Scientist: The surface this binder covers is a patch of helices, strands and loops on a DUF6879 domain-containing protein from Actinomycetes. The binder is an 80-residue minibinder.

The target sequence is: MAEEPDPPFGELLRACSSSAVHLEMRDSYDGGDPWFQAWRVGDQEEFRRRLTPRPWLDLIAEVTGRGVEVRRIRIVSEPVTDYIRFEHATTASNVTAGEQIRWLPRHLATGLLLPANDFWVFDGRQAQFNYFSGRGELLDTRLSPDPAIATQCAAAFEAAWERAVPHQEYELV

The starting binder, our first template, is: MLTKDQEDREALLVLIVTKAGVPKEKAEEFVDELAEKLDEMTVEDALDEVALAIIKDSKMKEPSKKVMGQVYEILKKLKQ

A model of the two together, with the target as the first chain:
Amino acid sequence: MAEEPDPPFGELLRACSSSAVHLEMRDSYDGGDPWFQAWRVGDQEEFRRRLTPRPWLDLIAEVTGRGVEVRRIRIVSEPVTDYIRFEHATTASNVTAGEQIRWLPRHLATGLLLPANDFWVFDGRQAQFNYFSGRGELLDTRLSPDPAIATQCAAAFEAAWERAVPHQEYELV
Amino acid sequence: MLTKDQEDREALLVLIVTKAGVPKEKAEEFVDELAEKLDEMTVEDALDEVALAIIKDSKMKEPSKKVMGQVYEILKKLKQ
Repeated sequence: MAEEPDPPFGELLRACSSSAVHLEMRDSYDGGDPWFQAWRVGDQEEFRRRLTPRPWLDLIAEVTGRGVEVRRIRIVSEPVTDYIRFEHATTASNVTAGEQIRWLPRHLATGLLLPANDFWVFDGRQAQFNYFSGRGELLDTRLSPDPAIATQCAAAFEAAWERAVPHQEYELV
Repeated sequence: MLTKDQEDREALLVLIVTKAGVPKEKAEEFVDELAEKLDEMTVEDALDEVALAIIKDSKMKEPSKKVMGQVYEILKKLKQ
């Protein structure tokens, strides 16, 4: 019945002509991450070198290199969790590859109307939601069939973006 | 000639890649192909091949740091 599987994420990102935006709202993802645990106890420089895969950075550089804006907001609770410290410590390579990344303390987001789930919006017209278990395991993703939802998510992203602090200016609390 | 331990590690890699959103049959095919080449590559190159497979075939999202860390530990053990 018209139940084509959603395209691979890489295809969705590569197909963008102008914009891909991502809103992340959890204070921890994928708890029990062995690299996160190793980072916590010791060798942050070694793990930083190995945490953002080169093919992702290459894809980002390709997409941004042709003029597509790739933007990411991380909404975080302050004081930040160790997981968020880990994410912050590994973000520089994403920025160098061409992502624009901002941080939004949750108490500064209070007046915003945000979807309940993390999402991407591609070109302002396709929203993909990420569904996590309560423990932070990514269980599924779905493209929304409703373009009005994509419009709402894009507007929510832009409102949050206006309040959010660029990565280079965000001091961990 | 896979040992039991190597078979178990390859099966774990298939599970992790499948949980990252790659369809199971594609993950199995990929892991078989990777295992044939593994002696010729560094762990870092093999890790990049896994990330590329996820980008290519997963509907979910960018390869997570957790997934890549788990894969790295398995790849190290597979290369001996």

How are its mutants judged?

Colleague: The structures and the effects on binding all come from computational prediction, and none is measured. Each mutant is compared with the template, meaning the best design so far.

Scientist: What happens with S64V and G69W together?

Colleague: They are predicted to destabilize the complex severely. Binder S64, in a loop, has no steady target contact, and G69 in helix 4 only grazes target W35. The mutant has no reliable pose. Tryptophan may not fit where glycine sat, but the edits cannot be separated.

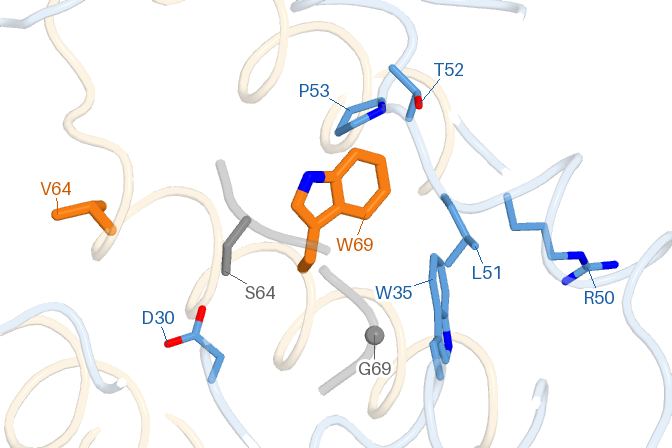
G69W and S64V laid onto the template's pose, with old side chains gray, new ones orange and target residues, including W35, R50 and P53, blue. The close-ups each come from a single predicted structure, whose polar contacts are dashed; the description keeps to bonds found in a majority of the models.

Scientist: And K19V, in helix 1?

Colleague: Predicted stability is about unchanged, so the template stays. Valine gives up a salt bridge to target E137, which therefore seems dispensable. Elsewhere, binder D48 gains a hydrogen bond to the backbone of target R54, and binder K61 leaves target L138.

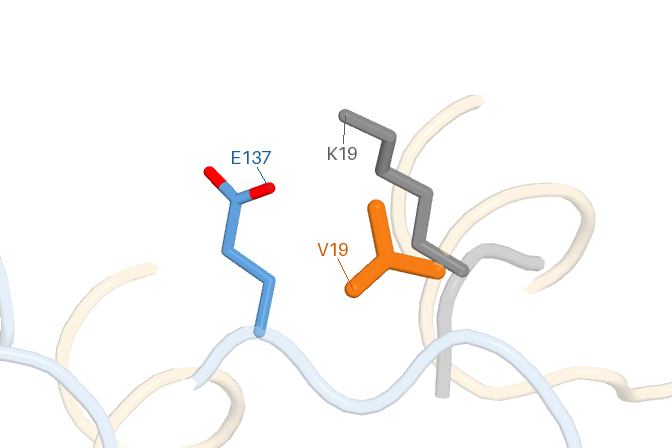
K19V beside target E137.

Scientist: What about reversing a charge in helix 3, with K56D?

Colleague: That is predicted to stabilize the complex, and the mutant becomes the template. The lysine only brushes target P8, whereas aspartate forms a salt bridge with target R14. Offering that arginine a negative charge in place of a positive one probably explains the gain.

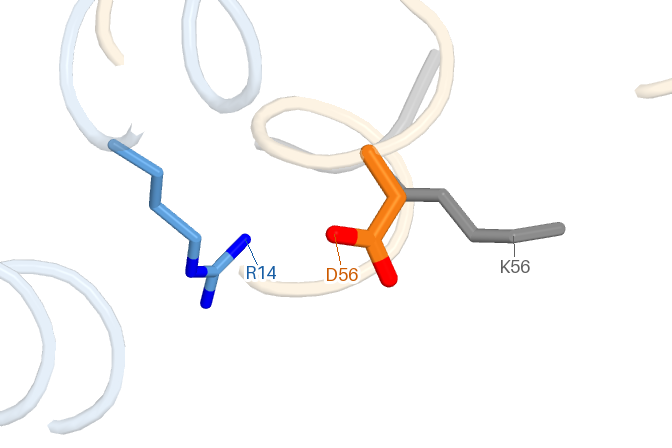
K56D beside target R14.

Scientist: How do M60Q and K65P fare?

Colleague: A large destabilization is predicted. In the template, binder M60 rests on target D140 and T141, and binder K65 on target L51, T52 and T90. The mutant cannot be placed with confidence. Proline could distort helix 4, and glutamine makes a greasy loop position polar, so either might be responsible.

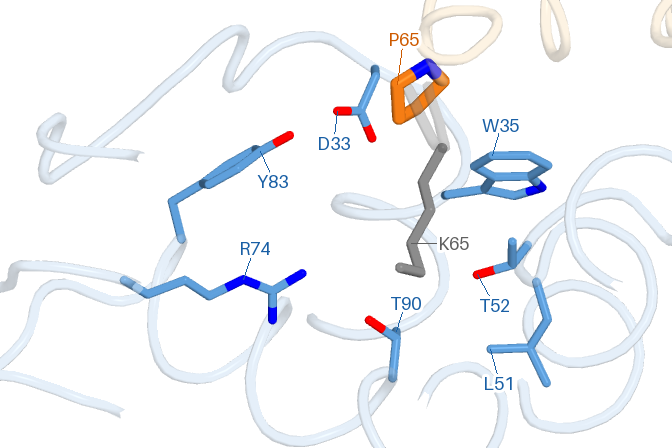
K65P among target L51, T52, R74 and T90.

Scientist: What does Y72F do, in helix 4?

Colleague: It is predicted to destabilize the complex greatly, leaving no dependable pose. The tyrosine lies against target W35, as phenylalanine could too, so that contact doesn't explain it. The missing hydroxyl may matter, since in the starting design Y72 hydrogen bonds to target R50.

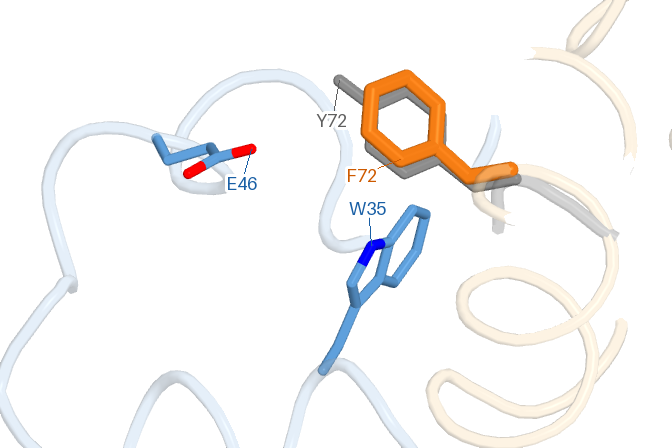
Y72F laid onto the template's pose, near target W35 and E46.

Scientist: And D56A combined with Y72I?

Colleague: The complex is predicted to be much less stable, and the binder's placement becomes uncertain. Alanine cannot keep the salt bridge to target R14, and isoleucine removes the aromatic ring that meets target W35. Both losses plausibly contribute, in unknown shares.

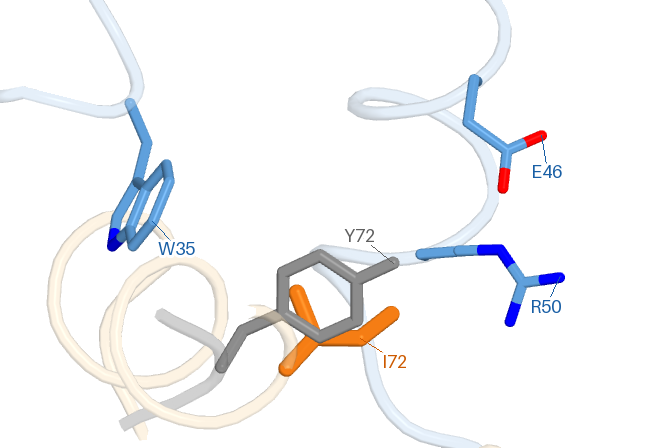
Y72I with target W35, E46 and R50.

Scientist: Back in the loop, what about E62W?

Colleague: Strong destabilization is the prediction, with no convincing pose. Binder E62 lies against target W56 and forms a salt bridge with R72, though it also sits near the target's negative E24. Tryptophan loses the charge pairing and may simply be too bulky here.

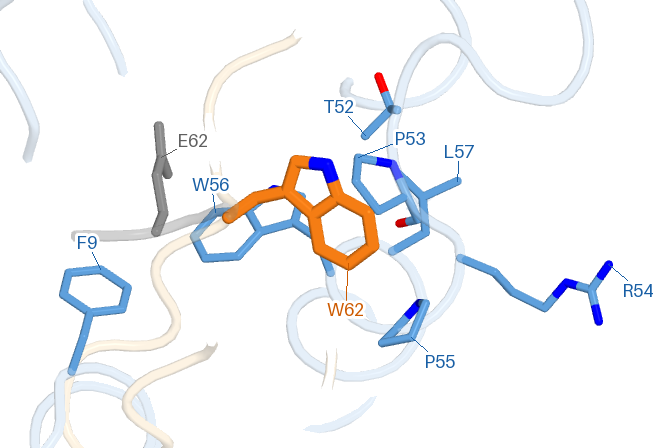
E62W laid onto the template's pose, near target F9, P53, P55 and W56.

Scientist: Suppose it is E62L, together with M68I?

Colleague: This pair is also predicted to destabilize the complex sharply, again without a trustworthy pose. Leucine cannot pair with target R72. Binder M68, in helix 4, touches target W35 and P53, and a stiffer, branched isoleucine may fit there poorly. This mutant alone cannot tell us which edit matters.

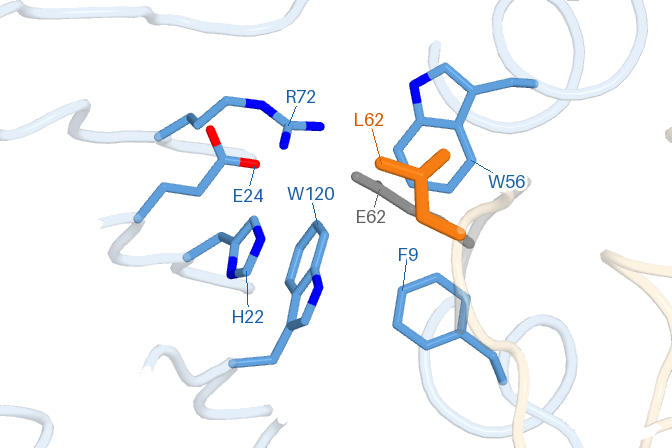
E62L laid onto the template's pose, near target E24, W56 and R72.

Scientist: What comes of D57N with K61M?

Colleague: Together they are predicted to stabilize the complex, and both enter the template. Binder residue 57 just skims target P8 before and after. The visible change is at 61, where lysine leans on target L138 but methionine settles against target F9, H22, W120 and N130. That largely aromatic pocket plausibly prefers an uncharged side chain, although neither edit is isolated. Binder K59 also gains packing against target T141.

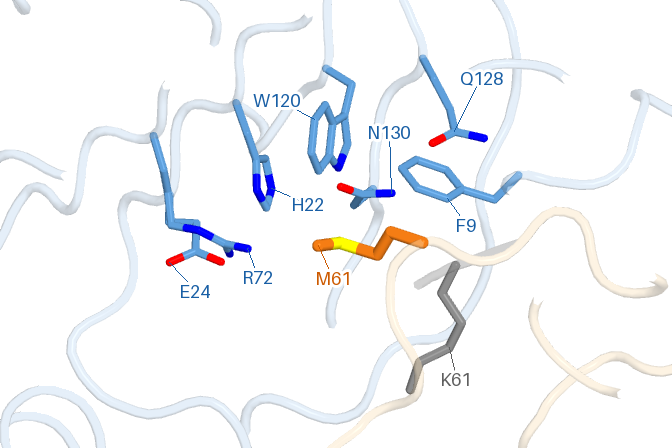
K61M among target F9, H22, W120 and N130.

Scientist: And then M60I with M61G?

Colleague: These are predicted to stabilize the complex further, giving a new template. Binder I60 keeps methionine's contact with target L138 but not T141, and G61 hardly reaches target F9 and W56. Binder K59 also loses a backbone hydrogen bond to target T141. Such losses don't explain a gain. Glycine may let the loop adopt a more comfortable shape, and filling the aromatic pocket appears unnecessary.

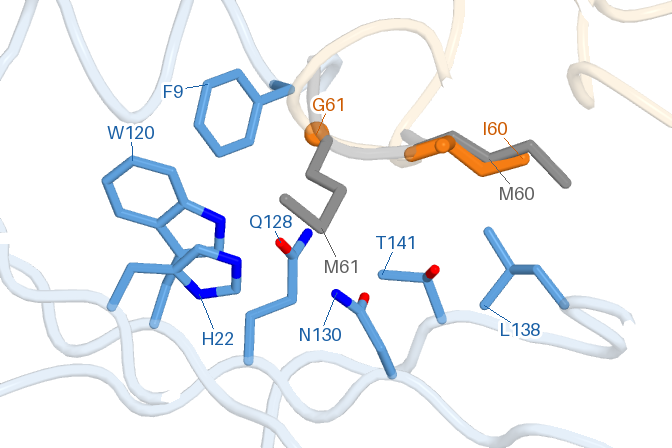
M61G and M60I with target F9, W120, N130, L138 and T141.

Scientist: What is the effect of I55W, in helix 3?

Colleague: It is predicted to destabilize the complex heavily. Binder I55 nestles against target P55 and W56 while its backbone hydrogen bonds to that of target G10. With tryptophan no reliable pose emerges, perhaps because the large ring pushes those backbones apart.

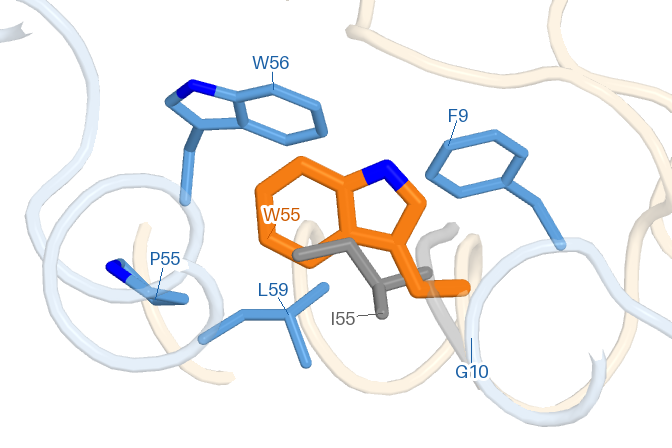
I55W near target G10, P55 and W56.

Scientist: How about G61M with Y72D?

Colleague: The prediction is a far less stable complex, with an uncertain pose. Both template residues make only glancing contacts, G61 with target F9 and W56, and Y72 with target W35 and E46, so these explain little. Because an earlier template tolerates M61 and even Y72F is costly, Y72D is the likelier cause.

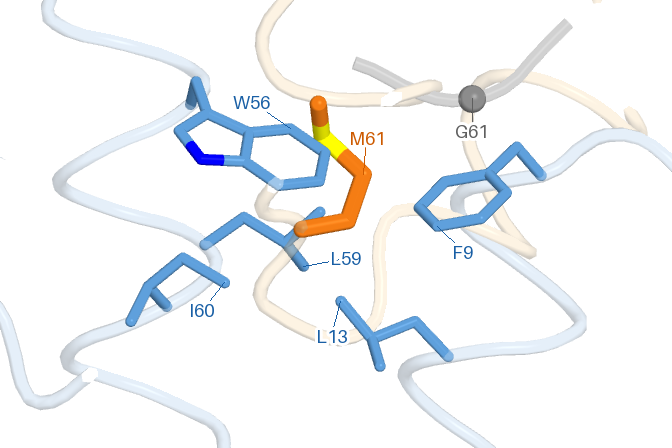
G61M laid onto the template's pose, near target F9, W56 and L59.

Scientist: What does E62L do on its own?

Colleague: It leaves predicted stability about level, and the template keeps E62. Leucine lies against target P53 and W56, giving up the salt bridge to R72 but escaping the like charges of target E24 and E99. Those effects may cancel. Binder K65 also loses its packing on target T90. This points toward M68I as the problem in the earlier pair, and toward bulk in E62W, though the template has since changed.

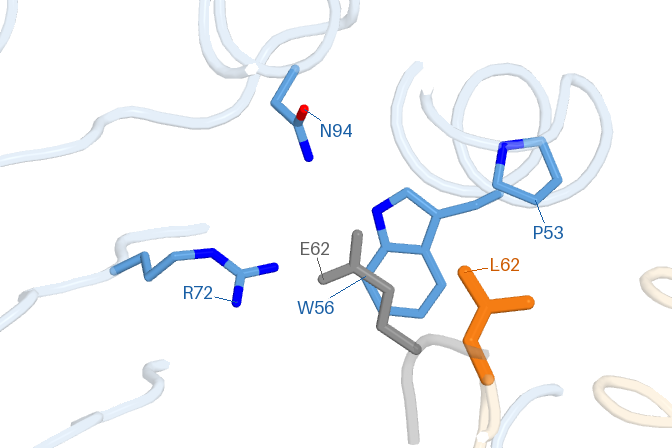
E62L with target P53, W56 and R72.

Scientist: And K66Y, in helix 4?

Colleague: This edit is predicted to stabilize the complex and joins the template. The lysine forms a salt bridge with target D30 and a backbone hydrogen bond to D33. Tyrosine still lies against both aspartates, hydrogen bonds to the D30 backbone and reaches target Y83. The added aromatic packing probably outweighs the lost charge pair. Elsewhere, binder P63 meets target W56, and binder M68 leaves target W35.

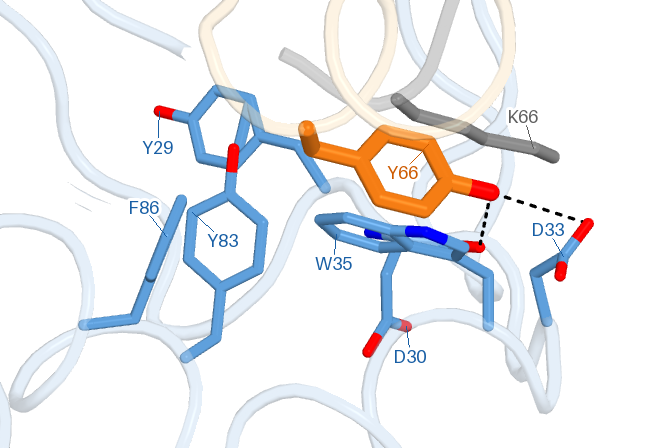
K66Y among target D30, D33 and Y83.

Scientist: What about D48E with I60T?

Colleague: They are predicted to destabilize the complex, so neither is kept. In helix 3, E48 still touches target R54 and P55 but lacks aspartate's salt bridge to R54. In the loop, T60 stays on target L138 and hydrogen bonds to T141, but loses isoleucine's packing on N130. Either the longer acid or the smaller, more polar loop residue could account for it.

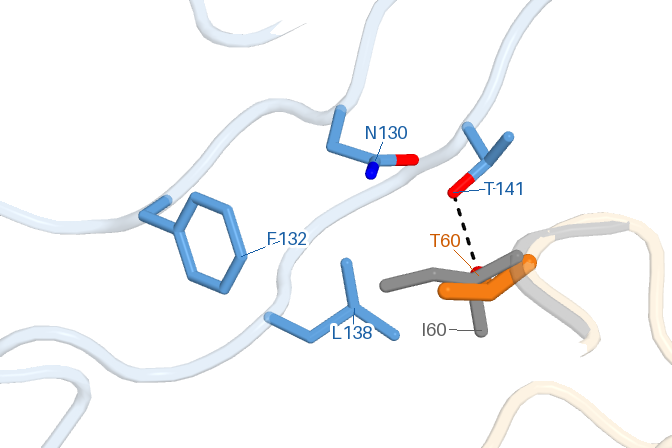
I60T with target N130, L138 and T141.

Scientist: And D56Q with I60L?

Colleague: Here the predicted destabilization is large. Binder Q56 loses the salt bridge to target R14 and merely brushes P8, while L60 meets target N130 and L138 as isoleucine does. The salt bridges from binder D48 to target R54 and from binder K59 to target D140 also go, binder P63 leaves target W56, and binder K65 nears the positive target R74. Losing the charge at 56 is the likelier trigger, though leucine's different shape may contribute.

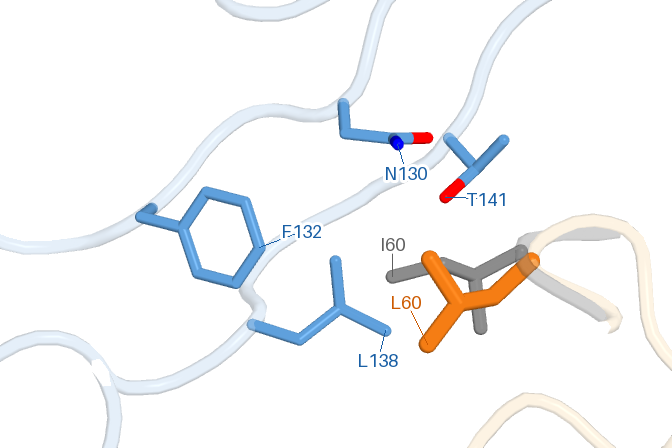
I60L with target N130, F132 and L138.

Scientist: Which design is best overall?

Colleague: The template carrying K56D, D57N, M60I, K61G and K66Y. It is predicted to form a far more stable complex than the starting binder, and its interface is modelled with confidence.

Its sequence is: MLTKDQEDREALLVLIVTKAGVPKEKAEEFVDELAEKLDEMTVEDALDEVALAIIDNSKIGEPSKYVMGQVYEILKKLKQ

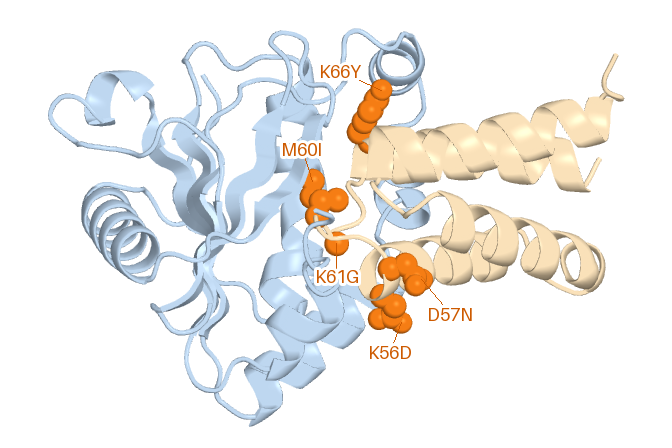
The whole final complex, with the target pale blue, the binder pale orange and side chains that differ from the start as orange spheres.

Scientist: So what does this target want from a binder?

Colleague: Along binder helix 3, the predictions favor aspartates facing the target's arginines, with D56 pairing with R14, and D45 and D48 with R54. Between them, binder A51, L52 and I55 offer modest hydrophobic side chains to target P55.

In the binder's loop, S58 and K59 hydrogen bond through their backbones to target F9 and Q128, and K59 pairs with target D140. The favored combination continues with isoleucine at 60, against target N130 and L138, and glycine at 61. Binder position 62 accepts glutamate or leucine beside target W56.

In helix 4, the predictions favor tyrosines, at 66 against target D30, D33 and Y83, and at 72 against target R50. Binder K65 adds hydrogen bonds to target T90 and N94.

They argue against tryptophan at binder positions 55 and 62, and against replacing Y72, even with phenylalanine. Removing the charge at 56 also looks unfavorable, as do K65P, M68I and G69W, though those warnings rest on mutants with paired edits.